User: The target is a periplasmic heavy metal sensor from Cyanophyceae; the sequence may be one domain of it.
Target sequence: MHRVAGLAWVQPWVKVATPHLSPGLPKSPYADQPESPVRGLTAQEVDDLLQGRGAGLARMAELNSYPGPRHVLDLREELALSPAQEQVIQGVFAEMQTQAQTLGKAIVEQEQAVSQVFATAAITPEQLHQQIQEIAQLYGELRAVHLQAHLEITPILSATQIARYDQLRGYADNASRVPHQHH
Starting minibinder: MKKKKKTKKTKGDFNEKDELRRELAEVQQDLQRMQRLYKKNKGNPKLAENLKKAIKRLQADIIKLKKELQQ

Modelled complex:
């Protein structure tokens, strides 16, 4: 008996041998995922969500001279952060992480629920729509958590620190961008 | 005959005080920035609390640096 007594046991996936397929045909990007209990996410995506990592969610802020708290803290010596700047940015980072981890856990749980309904072949179009809308709303909230942290820390930094951040991160190849005002 | 040992001149003492004045100016600039941001972010309680803690620390640093400059 598999370790979950209340869960319907699906035939265990033995890695399907496909060595007889032509070597030149493109493989599915999902070929190594049939054994995942959360088939809507890779193992890396699950880990990123549970750890509260941004995973590109705040790319628009990064590329527009709104630095992120994690990378600013990683570069604290290169940016010459004052102790007061570091203290406030650390607080913003910790709050962002707490919220991101809470939302990430909720996303993983909802993805697992959708995966289970697909595995039973019982999903309806109405249920699919509702569950996907719930997941989409959680991702919107998660993205907002990361973007909000970028908005909060950017005015704490000087224009010189932001310019140095852009250089260190490789973003400073287009000098036509207008610097932010810090109020 | 009495040998005069070359001692560090008051120029070294001026350099120490110039460094302290430079640090004081930087802390004062940080305080002004944090105070402005605190006023703008009263509607964000967690950020406002973080800023208030930083303001308190900066005010204490200013007191310390002013005392060091009087010595």
């Amino acid at each position: 008996m598999h370790r979950v007594a209340g869960l319907a046991w699906v035939q265990p996936w033995v890695k399907v041998a496909t060595p007889h397929l032509s070597p030149g045909l493109p493989k599915s990007p999902y070929a190594d995922q049939p054994e995942s209990p959360v088939r809507g996410l890779t193992a890396q995506e699950v880990d990123d969500l549970l750890q509260g990592r941004g995973a590109g969610l705040a790319r628009m802020a990064e590329l527009n001279s709104y630095p992120g708290p994690r990378h600013v803290l990683d570069l604290r010596e290169e940016l010459a952060l004052s102790p007061a700047q570091e203290q406030v940015i650390q607080g913003v980072f910790a709050e962002m992480q707490t919220q991101a981890q809470t939302l990430g856990k909720a996303i993983v749980e909802q993805e697992q629920a959708v995966s289970q309904v697909f595995a039973t072949a019982a999903i309806t179009p109405e249920q699919l729509h509702q569950q996907i809308q719930e997941i989409a709303q959680l991702y919107g909230e998660l993205r907002a958590v990361h973007l909000q942290a970028h908005l909060e820390i950017t005015p704490i930094l000087s224009a010189t620190q932001i310019a140095r951040y852009d250089q260190l991160r490789g973003y400073a190849d287009n000098a036509s961008r207008v610097p932010h005002q810090h109020h | 005959m009495k040998k005069k040992k070359k001692t560090k001149k008051t120029k070294g003492d001026f350099n120490e005080k110039d460094e302290l004045r430079r640090e004081l100016a930087e802390v004062q600039q940080d305080l002004q920035r944090m105070q402005r941001l605190y006023k703008k972010n009263k509607g964000n309680p967690k950020l406002a609390e973080n800023l208030k803690k930083a303001i308190k620390r900066l005010q204490a640093d200013i007191i310390k640096l002013k005392k060091e400059l009087q010595q």
Every structure and outcome discussed here is a model's prediction, and none has been checked by experiment.
The first design is Lys2Leu/Arg33His/Met34Phe, with the starting minibinder as the baseline. Lys2, in the loop before helix 1, has no steady target contact. On helix 1, Arg33 lies against the target's Ile156, and Met34 against its Ala84, Gln85 and Val88. Comment on whether the design is predicted to favour or disfavour binding.

Expert: It is predicted to favour binding, by a plain margin, and becomes the baseline. Phe34 keeps Met34's three neighbours and adds the target's Ile156, while the side chain of His33 hydrogen-bonds to the backbone of Pro155. Leu2 still touches nothing steadily. A large nonpolar side chain at 34 suits this mostly nonpolar patch, which may explain part of the gain, but the three changes can't be separated.

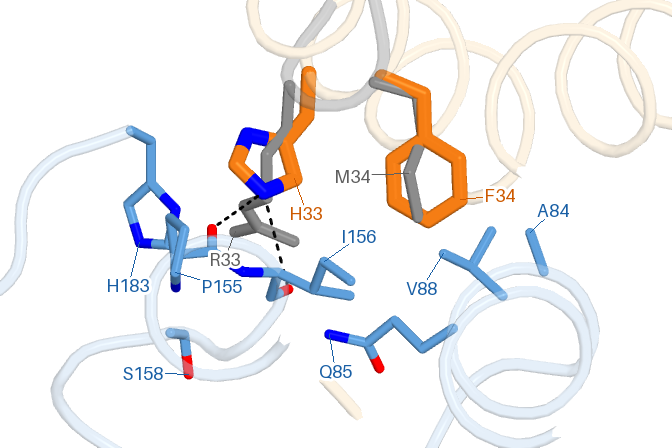
Met34Phe and Arg33His beside target residues Ala84, Gln85, Val88, Pro155 and Ile156, with the old side chains gray, the new ones orange and the target blue. Dashes in these pictures mark polar contacts in a single prediction; the text follows the consensus of the predictions, so the two can differ.

User: Next is Lys40Glu/Leu47Phe. Lys40, on helix 1, has no steady contact in the new baseline. Leu47, near the start of helix 2, rests on the target's Glu152. Statement: this design would impair predicted recognition of the target. True?

Expert: Not true; recognition is predicted to improve plainly, and both changes are carried forward. Phe47 still meets Glu152 and now also reaches the target's Val92 and Ile156. The larger nonpolar surface probably helps by covering those two aliphatic residues. Glu40 makes no steady contact, so the interface shows no role for it, though its share isn't isolated.

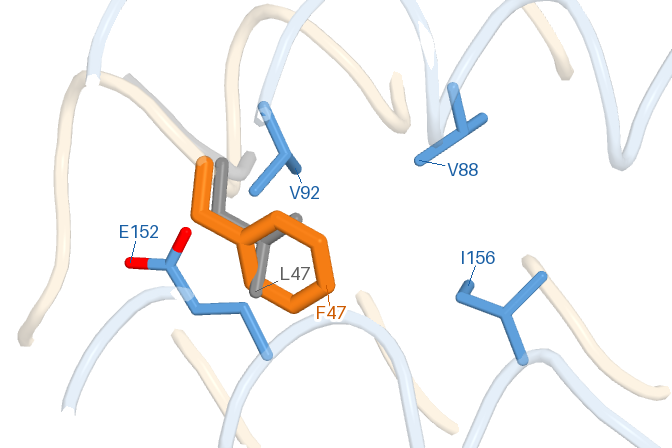
Leu47Phe beside the target's Val88, Val92, Glu152 and Ile156.

User: Lys53Leu/Ala54Leu changes two neighbours on helix 2. Lys53 only grazes the target's Gln87, and Ala54 lightly touches Ala84, Gln87 and Val88. Is the binder predicted to bind the target better with this design?

Expert: No, far worse, so the baseline stays. Leu53 still only grazes Gln87, while Leu54 presses more fully on the same three residues Ala54 touched. More contact has not meant a better prediction. One possible reason is that a side chain this much bigger than alanine crowds a close part of the interface, but this design alone can't say which change does the harm.

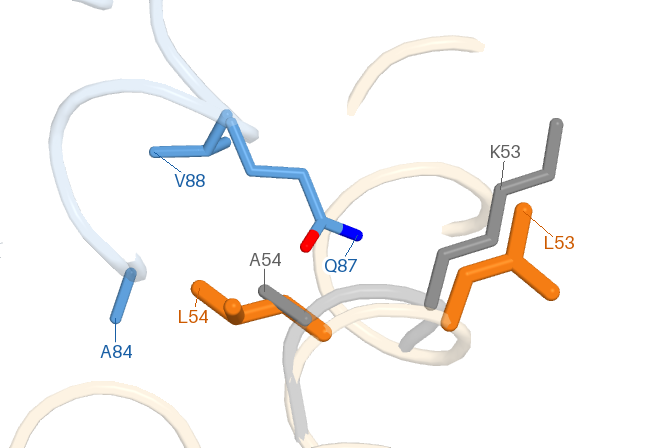
Ala54Leu and Lys53Leu beside the target's Ala84, Gln87 and Val88.

User: Leu37Val/Leu51Asn takes one position from each helix. Leu37, on helix 1, sits against the target's Pro155 and Ile156; Leu51, on helix 2, covers Val88. Comment on whether the design is predicted to favour or disfavour binding.

Expert: It is predicted to disfavour binding strongly, and the baseline is kept. Val37 keeps Pro155 but loses Ile156. Asn51 gives up Val88 for a slight touch on Ile156. His33 gains a side-chain hydrogen bond to the backbone of Ile156, which evidently doesn't compensate. The likely reason is lost nonpolar cover, through a shorter side chain at 37 and a polar one at 51, in proportions that can't be told.

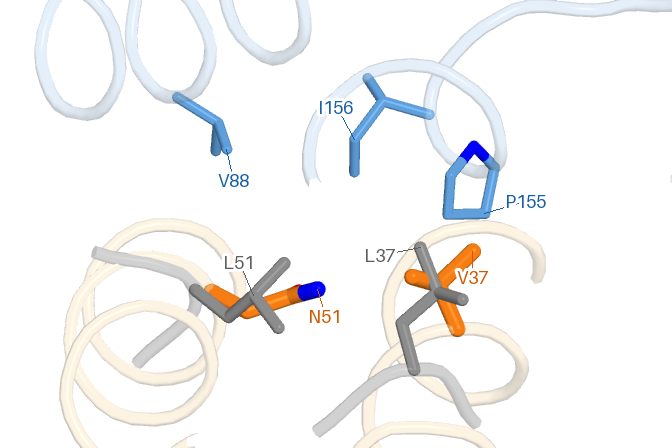
Leu37Val and Leu51Asn beside the target's Val88, Pro155 and Ile156.

User: Lys53Leu returns, now in Lys53Leu/Arg57Ala. Lys53 still only grazes the target's Gln87. Arg57, further along helix 2, both hydrogen-bonds to Gln87 and lies against it. Statement: this design would impair predicted recognition of the target. True?

Expert: Not true; recognition is predicted to stay about the same, so the baseline is unchanged. Leu53 and Ala57 each make only slight contact with Gln87. The hydrogen bond from Arg57 therefore looks dispensable here, unless Leu53 offsets its loss. The result also bears on Lys53Leu/Ala54Leu: since Leu53 is tolerated in this setting, suspicion there shifts towards Leu54.

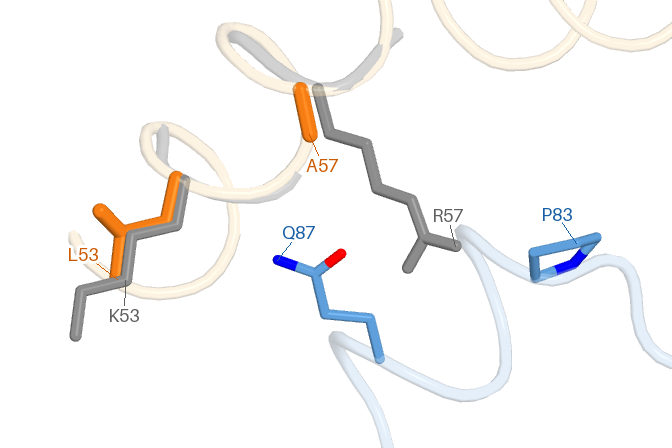
Arg57Ala and Lys53Leu beside the target's Pro83 and Gln87.

User: Phe34Met/Leu37Met puts methionine at two helix 1 positions. Phe34 covers the target's Ala84, Gln85, Val88 and Ile156, and Leu37 covers Pro155 and Ile156. Is the binder predicted to bind the target better with this design?

Expert: No, about the same, and the baseline stays. Both methionines keep every neighbour of the residues they replace. Methionine is also long and nonpolar, which probably explains the tolerance. An aromatic ring at 34 therefore doesn't look essential, at least when Met37 is beside it.

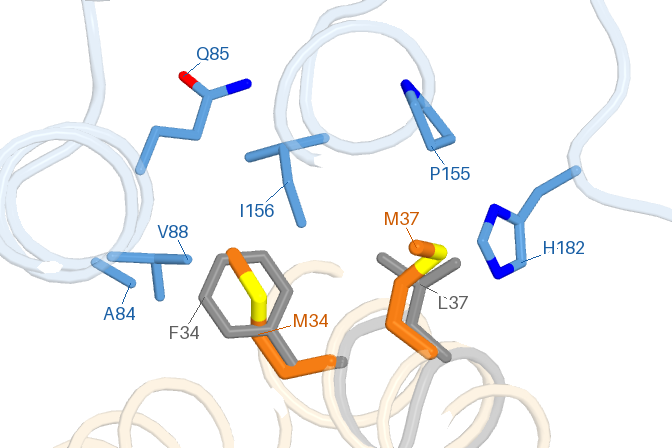
Phe34Met and Leu37Met beside the target's Ala84, Gln85, Val88, Pro155 and Ile156.

User: Asn44Met/Phe47Ile falls around the turn between the helices. Asn44, in the loop, hydrogen-bonds to the target's Glu152. Phe47 covers Val92, Glu152 and Ile156. Comment on whether the design is predicted to favour or disfavour binding.

Expert: It is predicted to disfavour binding by a large margin, so neither change is kept. Met44 only brushes Gln148 and Glu152, and Ile47 keeps Glu152 but loses Val92 and Ile156. Methionine can't replace asparagine's hydrogen bond, and isoleucine is smaller than phenylalanine. Both losses may count, and the design doesn't separate them.

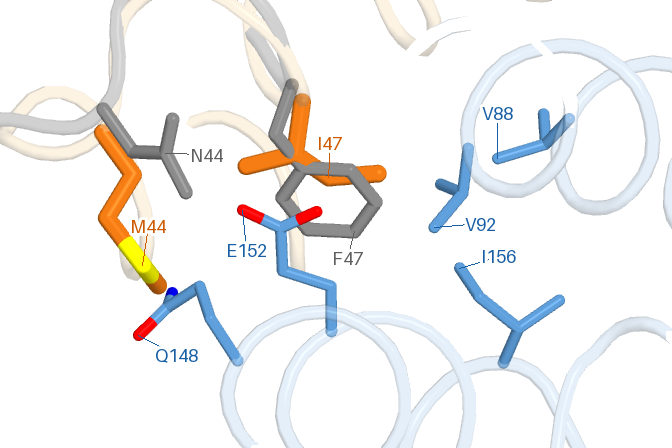
Phe47Ile and Asn44Met beside the target's Val88, Val92, Gln148, Glu152 and Ile156.

User: Phe34Arg/Phe47Arg/Ala54Leu changes three contact positions. Phe34 covers the target's Ala84, Gln85, Val88 and Ile156; Phe47 covers Val92, Glu152 and Ile156; Ala54 lightly touches Ala84, Gln87 and Val88. Statement: this design would impair predicted recognition of the target. True?

Expert: True; recognition is predicted to be badly impaired, and the baseline stands. The model can't place this binder reliably, so there are no new contacts to interpret. Swapping two nonpolar rings for charged arginines probably costs much of the nonpolar cover, but Leu54 is present too and the blame can't be divided.

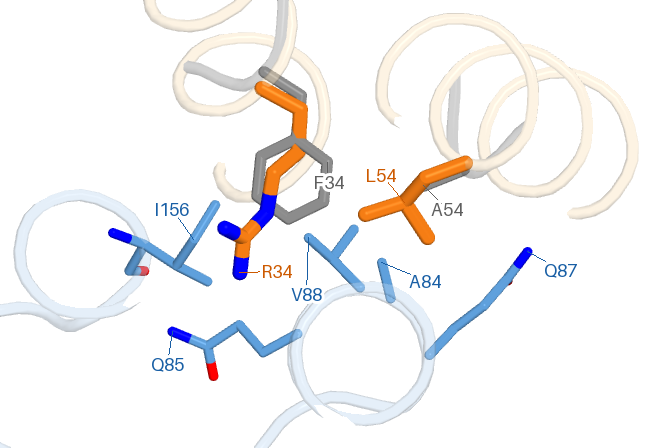
Phe34Arg and Ala54Leu, laid onto the baseline's pose, beside the target's Ala84, Gln85, Gln87, Val88 and Ile156.

User: Asn44Trp/Leu51Tyr brings in two large aromatics. Asn44 hydrogen-bonds to the target's Glu152, and Leu51 covers Val88. Is the binder predicted to bind the target better with this design?

Expert: No, far worse; the baseline stays. Trp44 has no steady contact. Tyr51 leaves Val88, lies on Ile156 and hydrogen-bonds to the backbone of Glu152. Elsewhere, His33 and Lys46 gain hydrogen bonds, to the backbone of Ile156 and to Gln99, and Phe47 reaches Leu151. Against that, Phe34 loses Gln85, and Phe47 loses Val92 and Ile156. The larger side chains seem to disturb established nonpolar contacts, and the new hydrogen bonds don't make up for it.

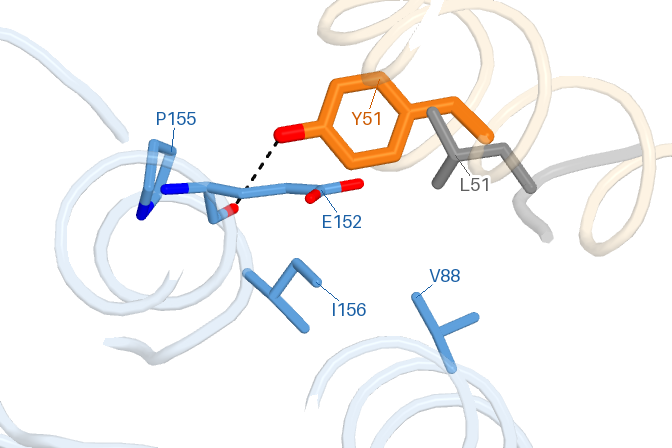
Leu51Tyr beside the target's Val88, Glu152, Pro155 and Ile156.

User: Leu37Asp/Lys53Ile/Ala54Asn spans both helices. Leu37 covers the target's Pro155 and Ile156, Lys53 grazes Gln87, and Ala54 lightly touches Ala84, Gln87 and Val88. Comment on whether the design is predicted to favour or disfavour binding.

Expert: It is predicted to disfavour binding strongly, and nothing is carried forward. No dependable placement comes out of the model, so the new contacts are unknown. A negative charge at 37 is a poor match for proline and isoleucine, which makes Asp37 a reasonable suspect, but Asn54 and Ile53 can't be cleared.

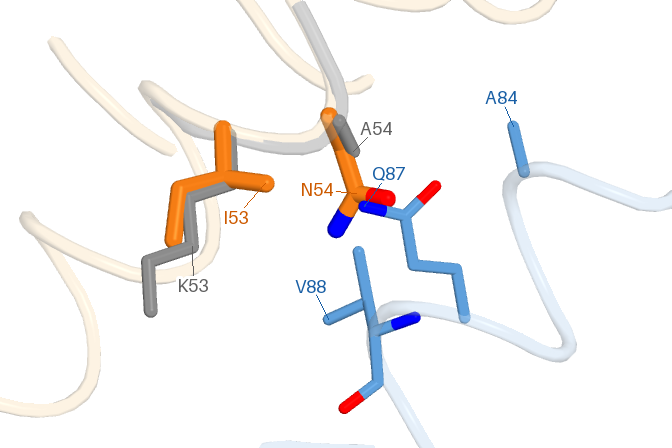
Ala54Asn and Lys53Ile, laid onto the baseline's pose, beside the target's Ala84, Gln87 and Val88.

User: Ala54Leu/Leu58Phe enlarges two helix 2 side chains. Ala54 has light contact with the target's Ala84, Gln87 and Val88, and Leu58 sits on Ala84. Statement: this design would impair predicted recognition of the target. True?

Expert: True; a large loss is predicted, and the baseline remains. The binder's position is again too uncertain to read contacts from. Both side chains grow where the helix faces small Ala84, so crowding is a plausible cause, though no contact shows it directly.

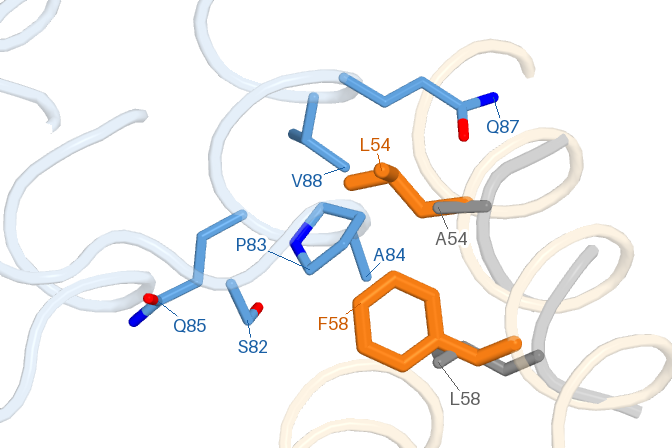
Ala54Leu and Leu58Phe, laid onto the baseline's pose, beside the target's Ser82, Pro83, Ala84, Gln85, Gln87 and Val88.

User: Glu26Asp/Phe34Trp/Lys53Arg is next. Glu26, on helix 1, lightly touches the target's Ser82. Phe34 covers Ala84, Gln85, Val88 and Ile156, and Lys53 grazes Gln87. Is the binder predicted to bind the target better with this design?

Expert: No, worse, though the drop is not among the large ones; the baseline stays. Asp26 loses its steady contact, Trp34 keeps all four neighbours and Arg53 still only grazes Gln87. Arg57 gains Pro83 and Ala84, while Leu37 and Phe47 both lose Ile156. The bulk of tryptophan may shift the surroundings, but three changes came together and the cause stays open.

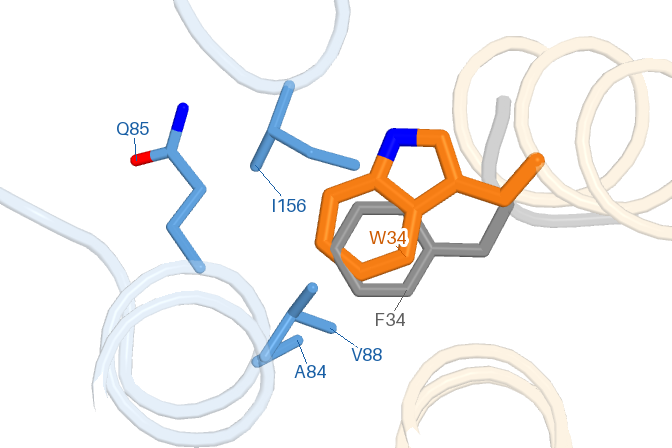
Phe34Trp beside the target's Ala84, Gln85, Val88 and Ile156.

User: Phe34Ile/Leu37Tyr/Leu58Trp alters three nonpolar positions. Phe34 covers the target's Ala84, Gln85, Val88 and Ile156; Leu37 covers Pro155 and Ile156; Leu58 sits on Ala84. Comment on whether the design is predicted to favour or disfavour binding.

Expert: It is predicted to disfavour binding by a wide margin, so the baseline is kept. Ile34 holds only Ile156. Tyr37 keeps both neighbours and hydrogen-bonds to the backbone of Glu152, Trp58 adds Gln85 to Ala84, and Asn50 gains a hydrogen bond to the backbone of Val88. Phe47, however, loses Ile156. The lost cover from 34 is the clearest deficit, but the other two changes may contribute.

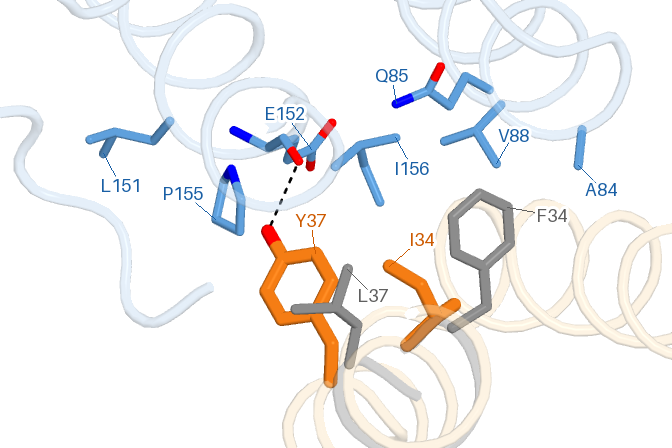
Leu37Tyr and Phe34Ile beside the target's Ala84, Gln85, Val88, Leu151, Glu152, Pro155 and Ile156.

User: Asp30His/Lys46His/Leu58Val touches both helices. Asp30 hydrogen-bonds to the target's Ser82, Lys46 forms a salt bridge with Glu95, and Leu58 sits on Ala84. Statement: this design would impair predicted recognition of the target. True?

Expert: True; recognition is predicted to be far poorer, and the baseline stays. His30 only brushes Ser82, His46 touches Glu95 without the salt bridge, and Val58 barely reaches Ala84. Arg57 gains Pro83, but Phe34 loses Val88 and Leu37 loses Ile156. Histidine is often uncharged near neutral pH, so it is a weaker partner for Glu95 than lysine. That is probably one cost among several.

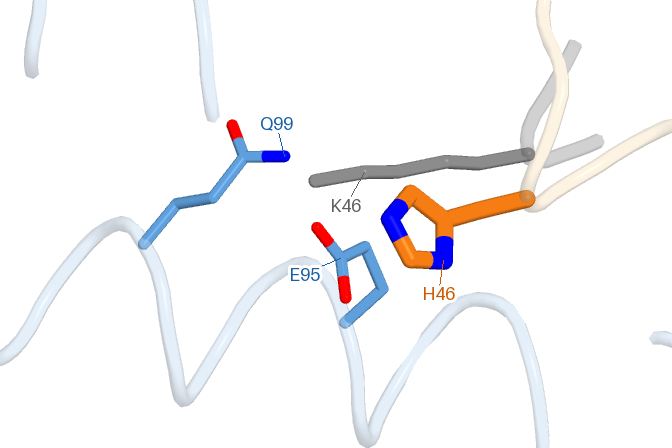
Lys46His beside the target's Glu95 and Gln99.

User: Ala54Ile/Leu58Phe tries a branched side chain at 54. Ala54 lightly touches the target's Ala84, Gln87 and Val88, and Leu58 sits on Ala84. Is the binder predicted to bind the target better with this design?

Expert: No, far worse; the baseline stands. The model settles on no reliable placement, so the contacts can't explain the loss. Isoleucine, like leucine, is much larger than alanine, which again fits crowding at 54, but Phe58 is present in this design as well.

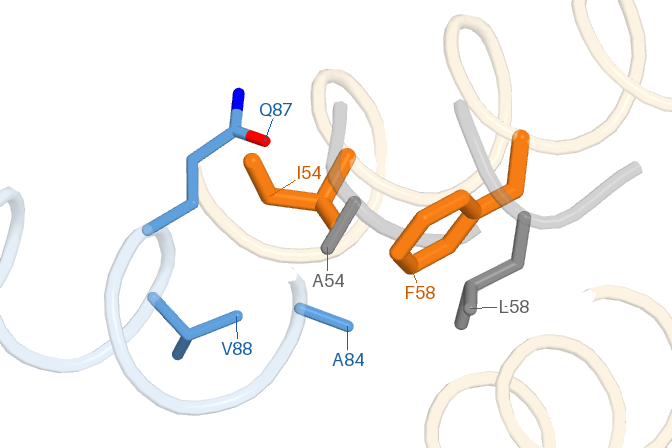
Ala54Ile and Leu58Phe beside the target's Ala84, Gln87 and Val88.

User: Phe34Tyr/Leu51Tyr puts tyrosine on each helix. Phe34 covers the target's Ala84, Gln85, Val88 and Ile156, and Leu51 covers Val88. Comment on whether the design is predicted to favour or disfavour binding.

Expert: It is predicted to disfavour binding strongly, and neither tyrosine is kept. With no trustworthy position for the binder, new contacts can't be listed. Tyrosine adds a polar hydroxyl to positions that face mainly nonpolar residues, a possible cost at either one.

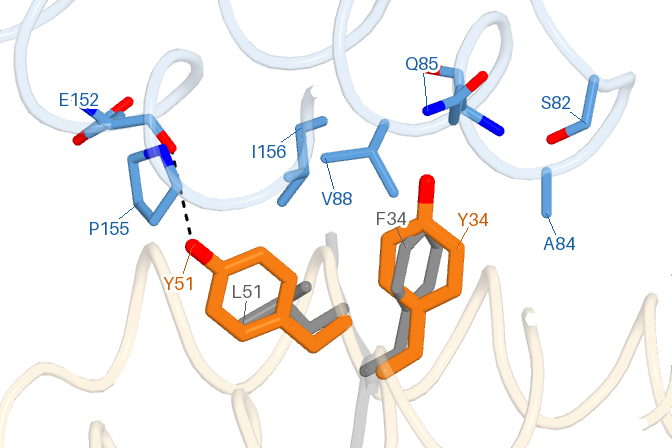
Phe34Tyr and Leu51Tyr beside the target's Ser82, Ala84, Gln85, Val88, Glu152, Pro155 and Ile156.

User: Asn50Lys/Arg57Asn changes two polar positions on helix 2. Asn50 rests on the target's Gly91, and Arg57 hydrogen-bonds to Gln87 and lies against it. Statement: this design would impair predicted recognition of the target. True?

Expert: Not true; recognition is predicted to improve plainly, and this design becomes the baseline. Lys50 keeps Gly91 and extends to Val92. Asn57 retains the hydrogen bond to Gln87 with a shorter side chain. The added reach at 50 is a likely contributor, though the two changes aren't tested apart.

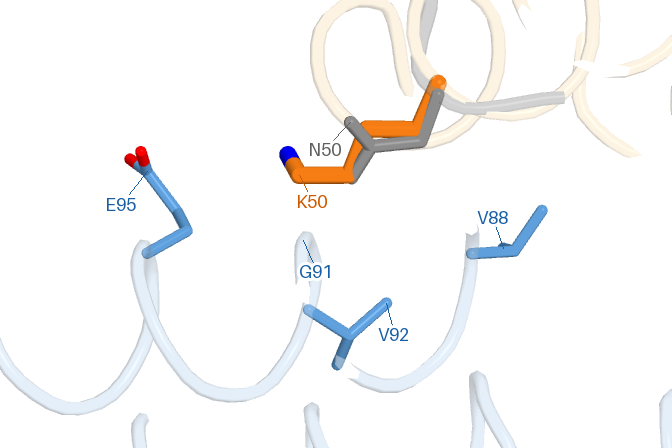
Asn50Lys beside the target's Val88, Gly91, Val92 and Glu95.

User: Lys6Trp/Arg36Lys changes the loop before helix 1 and helix 1 itself. Neither Lys6 nor Arg36 has a steady target contact in the baseline. Is the binder predicted to bind the target better with this design?

Expert: No, about the same, so the baseline stays. Trp6 and Lys36 make no steady contact either, which fits the flat result.

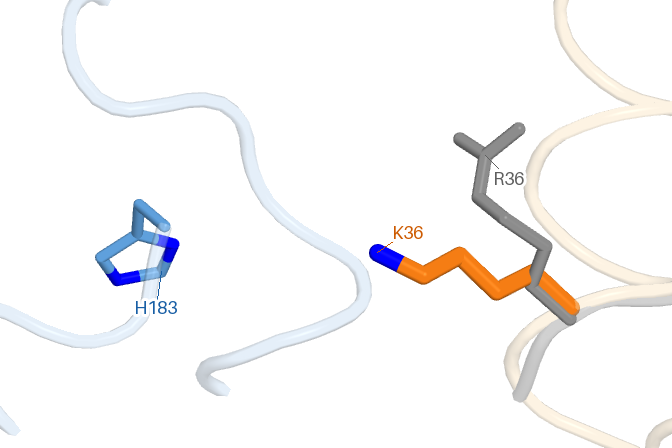
Arg36Lys beside the target's His183.

User: Which design is best overall, and what does it contain?

Expert: The best is the baseline set by Asn50Lys/Arg57Asn. It carries Lys2Leu, Arg33His, Met34Phe, Lys40Glu, Leu47Phe, Asn50Lys and Arg57Asn, and is predicted to bind far better than the starting minibinder.
Final sequence: MLKKKKTKKTKGDFNEKDELRRELAEVQQDLQHFQRLYKENKGNPKFAEKLKKAIKNLQADIIKLKKELQQ

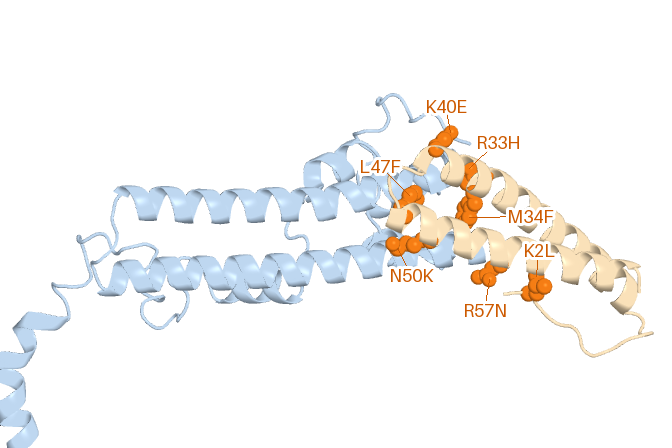
The whole final complex, with the target pale blue, the binder pale orange and the side chains that differ from the start shown as orange spheres.

User: What does this target want from a binder?

Expert: The predictions favour a nonpolar core across both helices, facing the target's Ala84, Val88, Val92, Pro155 and Ile156. Position 34 wants a large, nonpolar side chain: Phe or Met serves, while designs with Ile, Trp, Tyr or Arg fare worse. Position 37 suits Leu or Met, and 47 suits Phe. Leu is the safest choice at 51 and 58, since every design that replaces it is predicted to be far worse. Ala54 is best left small; every design that changes it also falls far behind. Most of these designs combine changes, so the blame at any single position remains uncertain.

Around that core, the predictions favour polar partners: Asp30 for Ser82, His33 for the backbone of Pro155, Asn44 for Glu152 and Lys46 for Glu95. Lys50 adds reach over Gly91 and Val92. Position 57 is more forgiving, with Asn in the best design and Ala tolerated alongside Leu53. What to avoid is charge or added polarity in the nonpolar core, extra bulk at 54, and the assumption that more contacts always mean a better prediction.